# Fitting an antibody to the helices of a Vibrio phage tail fiber protein

Near the end of a helix in a Vibrio phage tail fiber protein sits a leucine around which the starting antibody Fv gathers its third light-chain loop. The rest of the site spreads over neighbouring helices and the loop that follows.

Target: MGEEKEHQKVTAYLKSNGTESKEFGDKTLVTDNYTLESPSTQWDEWNGTAWVTNQSNKHIAEYNQADSARRAAYREVSDPLYMEALRQESRGLTDEAAEYRAQADAAVELIKLNLPWPEPLTN

Starting design: VH: EVQLVESGGGLVQPGGSLRLSCATSGYTSSLSLMHWMRQAPGKGLEWVAGIGSPNGQPSYADSVKGRFTISVDKSKNTLYLQMNSLRAEDTAVYYCARVNLTLSRGKLQVKDVWGQGTLVTVSS VL: DIQMTQSPSSLSASVGDRVTITCRASQDIGLSLNWYQQKPGKAPKLLIYYASRLDSGVPSRFSGSGSGTDYTLTISSLQPEDFATYYCQQLLVYPFTFGAGTKVEIK

Backbone model:
Amino acid sequence: MGEEKEHQKVTAYLKSNGTESKEFGDKTLVTDNYTLESPSTQWDEWNGTAWVTNQSNKHIAEYNQADSARRAAYREVSDPLYMEALRQESRGLTDEAAEYRAQADAAVELIKLNLPWPEPLTN
Amino acid sequence: EVQLVESGGGLVQPGGSLRLSCATSGYTSSLSLMHWMRQAPGKGLEWVAGIGSPNGQPSYADSVKGRFTISVDKSKNTLYLQMNSLRAEDTAVYYCARVNLTLSRGKLQVKDVWGQGTLVTVSS
Amino acid sequence: DIQMTQSPSSLSASVGDRVTITCRASQDIGLSLNWYQQKPGKAPKLLIYYASRLDSGVPSRFSGSGSGTDYTLTISSLQPEDFATYYCQQLLVYPFTFGAGTKVEIK
Repeated sequence: MGEEKEHQKVTAYLKSNGTESKEFGDKTLVTDNYTLESPSTQWDEWNGTAWVTNQSNKHIAEYNQADSARRAAYREVSDPLYMEALRQESRGLTDEAAEYRAQADAAVELIKLNLPWPEPLTN
Repeated sequence: EVQLVESGGGLVQPGGSLRLSCATSGYTSSLSLMHWMRQAPGKGLEWVAGIGSPNGQPSYADSVKGRFTISVDKSKNTLYLQMNSLRAEDTAVYYCARVNLTLSRGKLQVKDVWGQGTLVTVSS
Repeated sequence: DIQMTQSPSSLSASVGDRVTITCRASQDIGLSLNWYQQKPGKAPKLLIYYASRLDSGVPSRFSGSGSGTDYTLTISSLQPEDFATYYCQQLLVYPFTFGAGTKVEIK
């Protein structure tokens, strides 16, 4: 009984969407819409010969994640403080309103430090 | 009461690696900023790295960028600092710190807690 | 990087004295400044955040002031437990740089 030739299964990645992969029985069965080269990030796009990270799409995604996290933090911490400042002002409690506004301002700056925007793209 | 305990310091040769851990116990908030600071013997404080929650990106001092990695394991409530390619100038007491932002009775509470530090010595 | 220039580097004072420590940033930091106290062998302790806001439990003899590039920590009447090293830190932009420290010693 010869183990003359065993199929060597391979994983290949869809060129139009690198997050989709498929197992083939051997490398000769890989269709032209797949590549054996694995993408390194979820933003990689096939340029005909290699995976290239779409830096703009990556930057947009990271920006949206930071924006969403900041909005949640503002809603949890700084927004209630601003609303209390407005309530105190409407009651004529000007010193108390100013204190709540100062707290809210401090909270906003700390939130921005905690959740920075991604670094700007170079040109 | 929030407490931070650092561990993982020790003696290492130049070019070596260490991983520092900072275990958190007590109350924590979902909105916090976690840092590593260091202080060389007889010197002042230096900020090393920081990471915010939730899902904040890490930031590093230029002197450690590319060599150190900050990370968080939320399931263990533990902050890490992976230190690679260590140099003599990395010798210091390393502190972790956590700044929590919460509202208490409708007022801003800023809680800044530091651990007691762990010594890293990089020497031949 | 924003450089933080702290002065004096050390001072000697007696209990009851008024102590003033200054910190100058290399650019406008918009009140994003903390003050810390550190005693020998201990971790730093936050005194003041956002230039002038006292941390919970900090005695009222401590105060912070300033704007733009120039900031001041004042201890109105020095107490025995206040002999320590004090640091400022800017928190406007990474990296969050510290001043070199001011050691307050007993006269």

All structures and binding changes here come from computation, with nothing measured at the bench. Numbering runs sequentially along each chain, without an antibody scheme. Binder residues are marked heavy or light, and all others belong to the target. Each step is compared with the reference, the best design so far, which is initially the starting design.

## The heavy loops along the helices

Step 1 makes heavy S53K+G56T in CDR-H2. Heavy Ser53 grazes Asn114 and Leu115, and heavy Gly56 grazes Asn114. The pair is predicted to impair binding and is dropped. The variant cannot be placed reliably, so its contacts are unknown, though larger side chains may crowd the end of the helix.

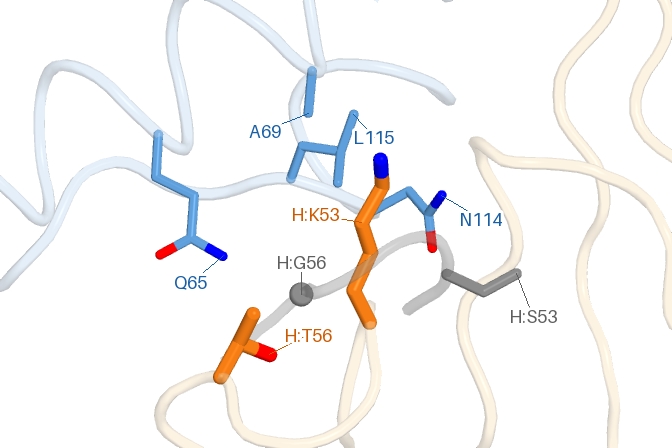
Heavy S53K+G56T, overlaid on the reference pose near Gln65, Ala69, Asn114 and Leu115, with old side chains gray, new ones orange and target residues blue. These views use one predicted model apiece and draw its polar contacts as dashes; a bond that most other predictions lack is treated as absent in the text.

Step 2 tries heavy L33F+L108I. Heavy Leu33 rests against Asn114, while heavy Leu108, in CDR-H3, lies on Gln103 and Ala107 and hydrogen-bonds to Gln103 through its backbone. The modelled interface deteriorates, and the reference stands. With no dependable pose, either the bulky ring or isoleucine's branch next to the backbone could be responsible.

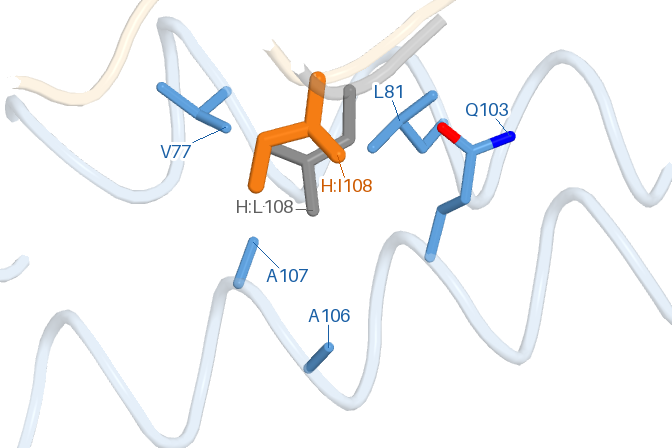
Heavy L108I beside Gln103, Ala106 and Ala107.

Step 3 combines heavy L108V with light R53A. Besides shortening that same leucine, it removes an arginine that forms a salt bridge with Glu99 and leans on Gln103. Binding is predicted to be greatly impaired, so both are discarded. The pose is uncertain, but trimming both partners of Gln103 plausibly leaves this end of the site poorly held.

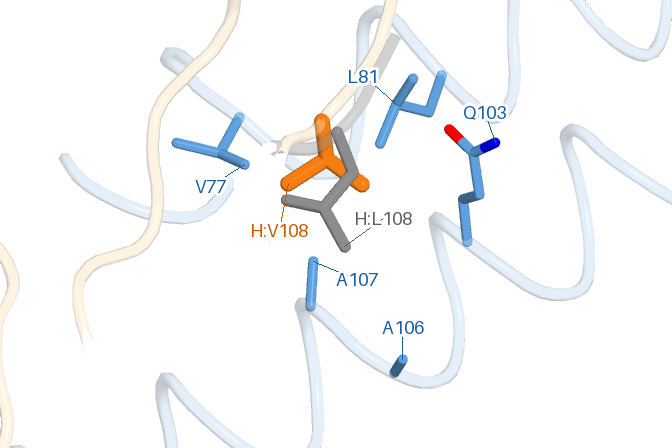
Heavy L108V with Val77, Leu81, Gln103 and Ala107.

Step 4 is heavy L31I+G106S+L108N. Heavy Leu31 touches Ala73, heavy Gly106 skims Leu81 and Tyr100, and heavy Leu108 still covers Gln103 and Ala107. The modelled interface deteriorates sharply, and nothing is kept. No trustworthy pose emerges. A polar amide seems ill suited to the largely nonpolar patch under heavy 108, although the other substitutions may contribute.

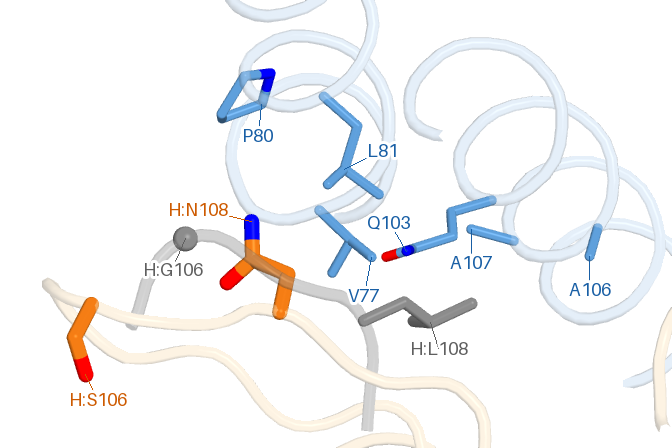
Heavy L108N and G106S near Val77, Pro80, Leu81, Gln103 and Ala107.

## The rim of the site

Step 5 makes heavy S32G+K107Y with light L92H. All the old contacts are faint: heavy Ser32 with Asn114, heavy Lys107 with Leu81, Tyr100 and Gln103, and light Leu92 with Leu113. The set is predicted to impair binding and is left behind. The variant has no clear placement, and the slight original contacts do not explain the loss.

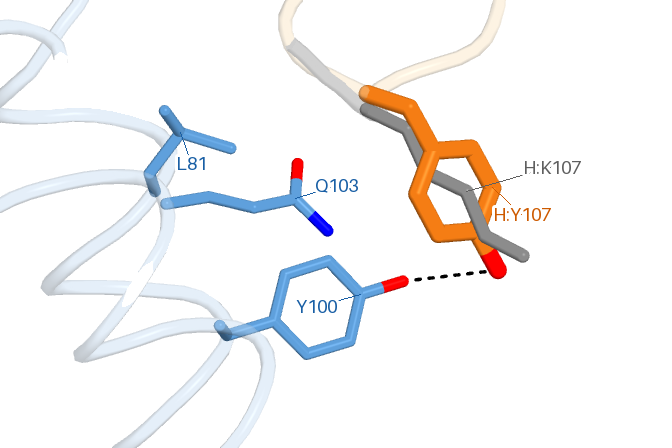
Heavy K107Y next to Leu81, Tyr100 and Gln103.

Step 6 pairs heavy N55H with light L92R, replacing residues that only brush Gln65 and Leu113, respectively. The modelled interface improves, and this design becomes the reference. Heavy His55 now lies against Gln65, and light Arg92 forms a salt bridge with Glu109. A broader ring and a complementary charge could each help, and their shares cannot be separated.

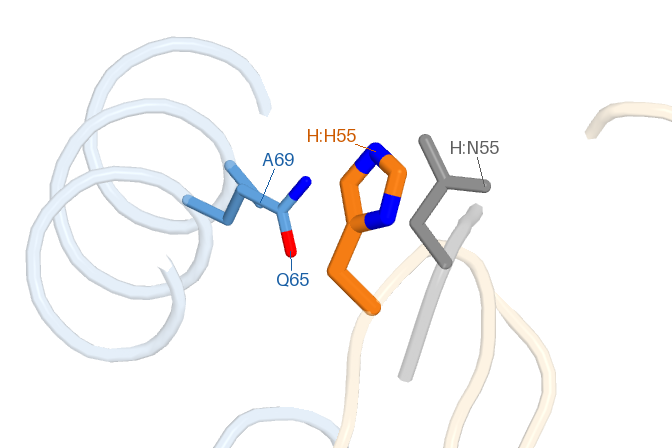
Heavy N55H with Gln65 and Ala69.

Step 7 introduces heavy S32T+P54N and light Y94F. Heavy Ser32 grazes Asn114, heavy Pro54 grazes Ala69 and Leu115, and light Tyr94 hydrogen-bonds to the backbone of Leu113. Together they are predicted to impair binding, leaving the reference unchanged. Heavy Thr32 stays marginal, heavy Asn54 finds no lasting partner, and light Phe94, lacking the hydroxyl, merely brushes Leu113. The missing bond may matter, as may the loss of proline's restraint on CDR-H2.

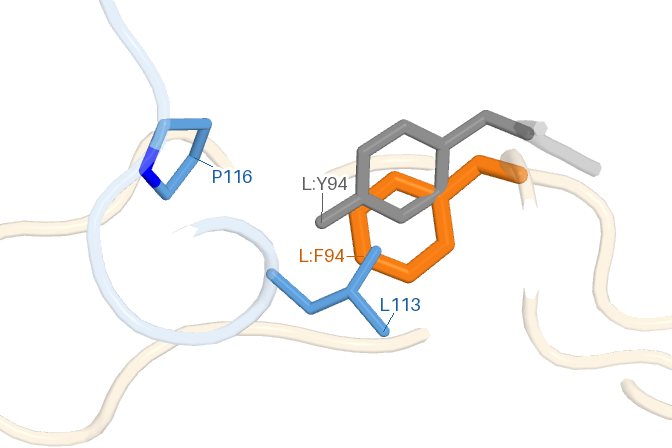
Light Y94F beside Leu113 and Pro116.

Step 8 tests heavy H55N+Q57K with light L91I. Heavy His55 rests on Gln65, heavy Gln57 skims Glu62, Pro116 and Pro118, and light Leu91 sits against Leu113. The modelled interface deteriorates, so these are set aside. Heavy Lys57 reaches Pro118, but heavy Asn55 has no stable contact and light Ile91 only grazes Leu113. Light Tyr94 also loses its hydrogen bond, and light Arg53 its contact with Gln103, suggesting a general loosening of the light chain's fit.

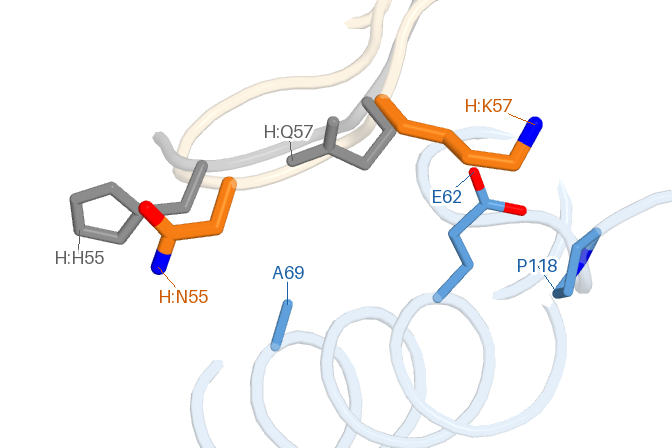
Heavy Q57K and H55N near Glu62, Ala69 and Pro118, with the old binder overlaid on the new pose.

## CDR-H3 and the nonpolar patch

Step 9 is heavy L103F+L108V. Heavy Leu103 nestles against Val77, Pro80 and Leu81, beside the stretch of Gln103 and Ala107 covered by heavy Leu108. A severe impairment of binding is predicted, and the reference is retained. The pose is unresolved. Both substitutions remain hydrophobic, which suggests that this patch is sensitive to shape as well.

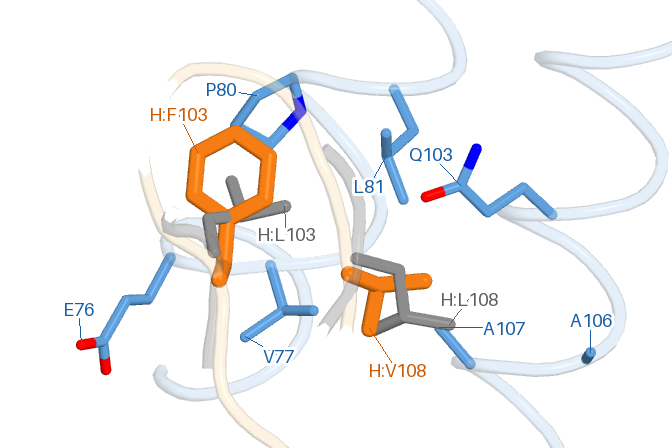
Heavy L103F and L108V with Val77, Pro80, Leu81, Gln103 and Ala107.

Step 10 makes heavy V99N+L101V. Heavy Val99 has no consistent target contact, and heavy Leu101 touches Leu110. This pair is predicted to improve binding and is carried forward. Heavy Val101 keeps the Leu110 contact, heavy Asn99 just reaches the same residue, and heavy Leu31 now meets Asn114. The shorter valine may let the neighbouring loops settle closer, though its effect is not isolated.

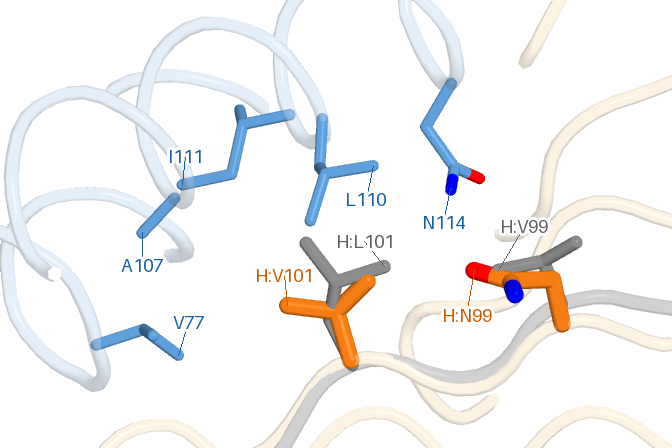
Heavy L101V and V99N near Ala107, Leu110, Ile111 and Asn114.

## Around Asn114

Step 11 brings heavy L31V+S53G and light G30N. Heavy Leu31 by now lies against Ile111, Asn114 and Leu115, heavy Ser53 grazes Asn114, and light Gly30 has no regular partner. The modelled interface improves, and all three enter the reference.

The backbone of heavy Val31 hydrogen-bonds to Asn114, and heavy Gly53 makes a main-chain to main-chain bond with it. Heavy Pro54 settles onto Gln65, Ala66 and Ala69, while light Asn30 stays clear of the target. Some contacts go, including heavy His55 with Gln65 and heavy Gln57 with Glu62. Smaller side chains probably let the backbones approach, which would also fit the result with lysine at heavy 53.

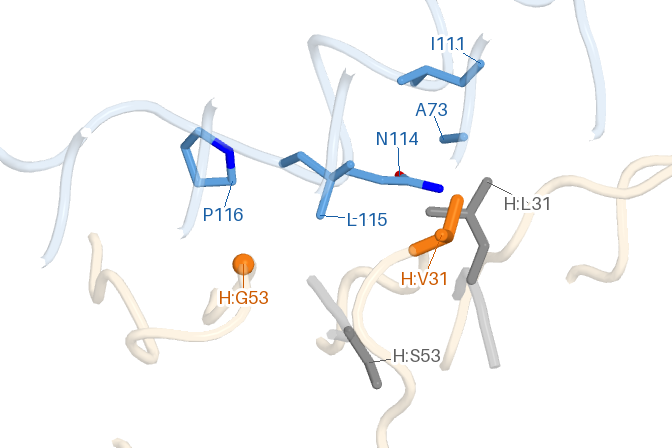
Heavy L31V and S53G beside Ile111, Asn114 and Leu115.

Step 12 tries heavy L33A+H55N with light L91V. Heavy Leu33 touches Asn114, heavy His55 now lies on Glu62 and Pro118, and light Leu91 meets Leu113. Predicted binding is about the same, so the reference stays. Heavy Ala33 and light Val91 keep their partners, while heavy Asn55 touches Glu62 and Gln65 and bonds to the Glu62 backbone. The light Arg92 salt bridge and light Tyr94 hydrogen bond, which had lapsed, return, but heavy Leu108 leaves Ala106. These positions appear to tolerate smaller residues in this setting.

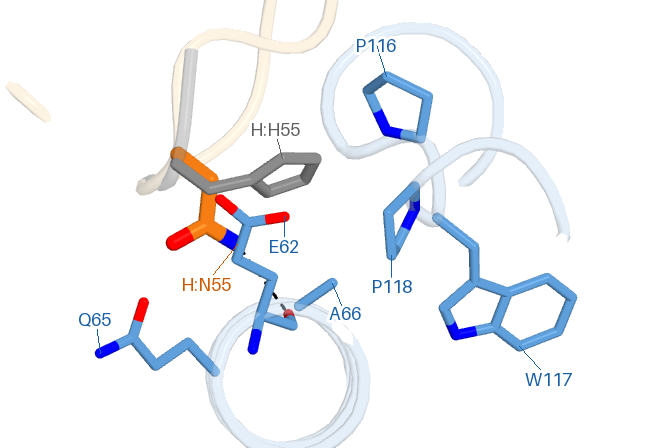
Heavy H55N with Glu62, Gln65 and Pro118.

## Along the helix from Glu99 to Asn114

Step 13 combines heavy L108F with light F96H. Heavy Leu108 covers Gln103, Ala106 and Ala107 and retains its backbone bond, while light Phe96 rests on Leu113. The modelled interface deteriorates markedly, and the pair is rejected. Heavy Phe108 extends to Val77 and Leu81 but loses the bond to Gln103, and light His96 slips off the target. Despite some new rim contacts, heavy Gly53 loses its bond to Asn114 and heavy Pro54 leaves Gln65 and Ala66. The larger ring may shift the whole binder, with the more polar histidine adding to the cost.

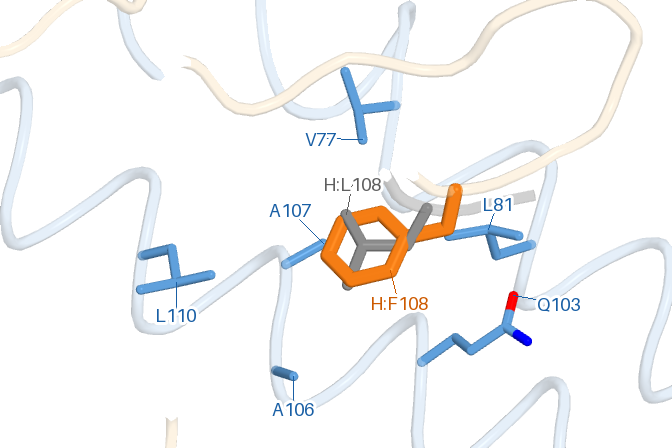
Heavy L108F among Val77, Leu81, Gln103, Ala106 and Ala107.

Step 14 makes light R53L+L91V, replacing the arginine that pairs with Glu99 and touches Gln103, and the leucine against Leu113. The modelled interface holds roughly steady, and the reference is unchanged. Light Leu53 gives up the salt bridge but lies on Ala102 and Gln103, and light Val91 only skims Leu113. Light Arg92 pairs with Glu109 again, while light Tyr49 leaves Leu110. Nonpolar contact and the regained charge pair may offset the losses.

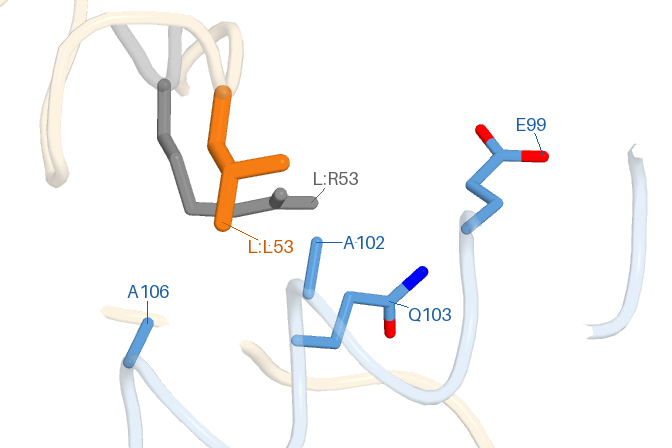
Light R53L near Glu99, Ala102 and Gln103.

Step 15 joins heavy L33Q and light Y94W. Heavy Leu33 sits against Asn114, and light Tyr94 at this point only brushes Pro116. Little change in binding is predicted, and neither is adopted. Heavy Gln33 keeps Asn114 and adds a hydrogen bond to the Leu113 backbone, while light Trp94 makes no persistent contact. The new bond may be balanced by lost contacts with Leu113, Pro116 and Pro118.

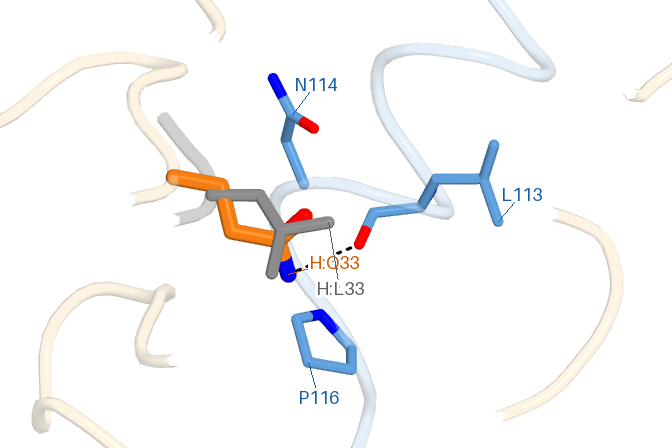
Heavy L33Q with Leu113, Asn114 and Pro116.

Step 16 is heavy S32N+L108F. Heavy Ser32 grazes Asn114, and heavy Leu108 holds Gln103, Ala106 and Ala107. The pair is predicted to impair binding greatly and goes no further. Heavy Asn32 remains marginal. Heavy Phe108 again reaches Val77 and Leu81 without the backbone bond, and heavy His55 and Gln57 both leave Pro118. Two large losses sharing this phenylalanine point toward it, and show that touching more target residues need not mean a better fit.

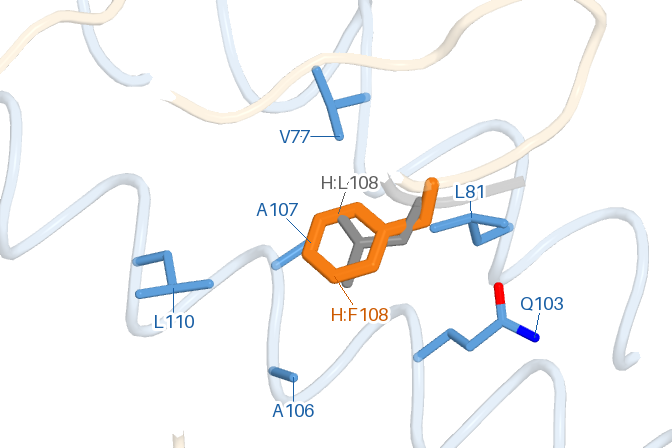
Heavy L108F with Val77, Leu81, Gln103 and Ala107.

Step 17 makes heavy S32K and light L91F, at the serine skimming Asn114 and the leucine resting on Leu113. The modelled interface deteriorates, and the reference stands. Heavy Lys32 finds no steady partner, light Phe91 spans Leu110 and Leu113, and heavy Leu108 loses Ala106. The ring may nudge CDR-H3, or heavy 32 may need its serine, since every variant that replaces it fares worse.

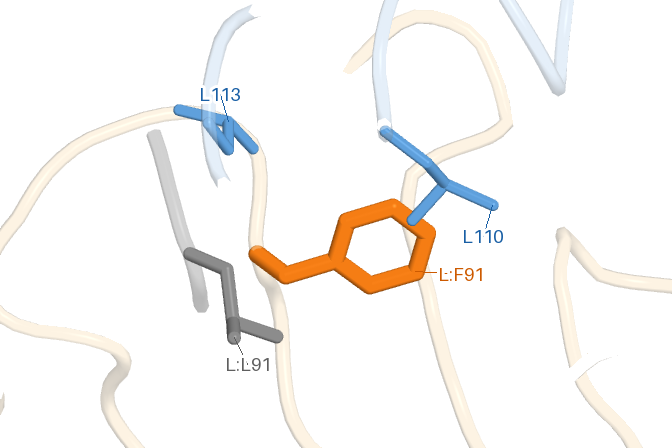
Light L91F against Leu110 and Leu113.

## What this target wants from a binder

The best design is the one from step 11, carrying heavy L31V+S53G+N55H+V99N+L101V and light G30N+L92R. It is predicted to bind far better than the start, and its interface is modelled with moderate confidence.

Final design: VH: EVQLVESGGGLVQPGGSLRLSCATSGYTSSVSLMHWMRQAPGKGLEWVAGIGGPHGQPSYADSVKGRFTISVDKSKNTLYLQMNSLRAEDTAVYYCARNNVTLSRGKLQVKDVWGQGTLVTVSS VL: DIQMTQSPSSLSASVGDRVTITCRASQDINLSLNWYQQKPGKAPKLLIYYASRLDSGVPSRFSGSGSGTDYTLTISSLQPEDFATYYCQQLRVYPFTFGAGTKVEIK

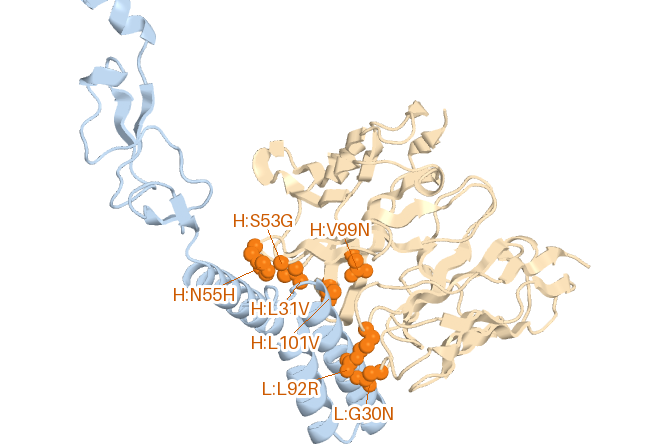
The whole final complex, with the target pale blue, the binder pale orange and side chains that differ from the start as orange spheres.

Since substitutions always come in groups, preferences at single positions are inferences. The predictions favor aliphatic side chains on the nonpolar patch: heavy Leu103 on Val77, Pro80 and Leu81, heavy Val101 on Leu110, and above all heavy Leu108 on Ala106 and Ala107, with its backbone bonded to Gln103. Every variant with isoleucine, valine, asparagine or phenylalanine at heavy 108 fares worse.

Around Asn114, the predictions favor small residues, heavy Val31 and Gly53, that allow backbone hydrogen bonds, with heavy Ser32 and Pro54 retained. Leu113 appears to want nonpolar cover from light Phe96 and a leucine or valine at light 91, while light Tyr49 and Tyr50 line the same helix.

The edges seem more forgiving. Heavy 33 accepts alanine or glutamine, light 53 can trade its salt bridge for nonpolar contact, and the light Arg92 salt bridge comes and goes and is absent from the final model. The predictions argue mainly against reshaping heavy Leu108, crowding Asn114 with large side chains, and introducing aromatic rings where a leucine already fits.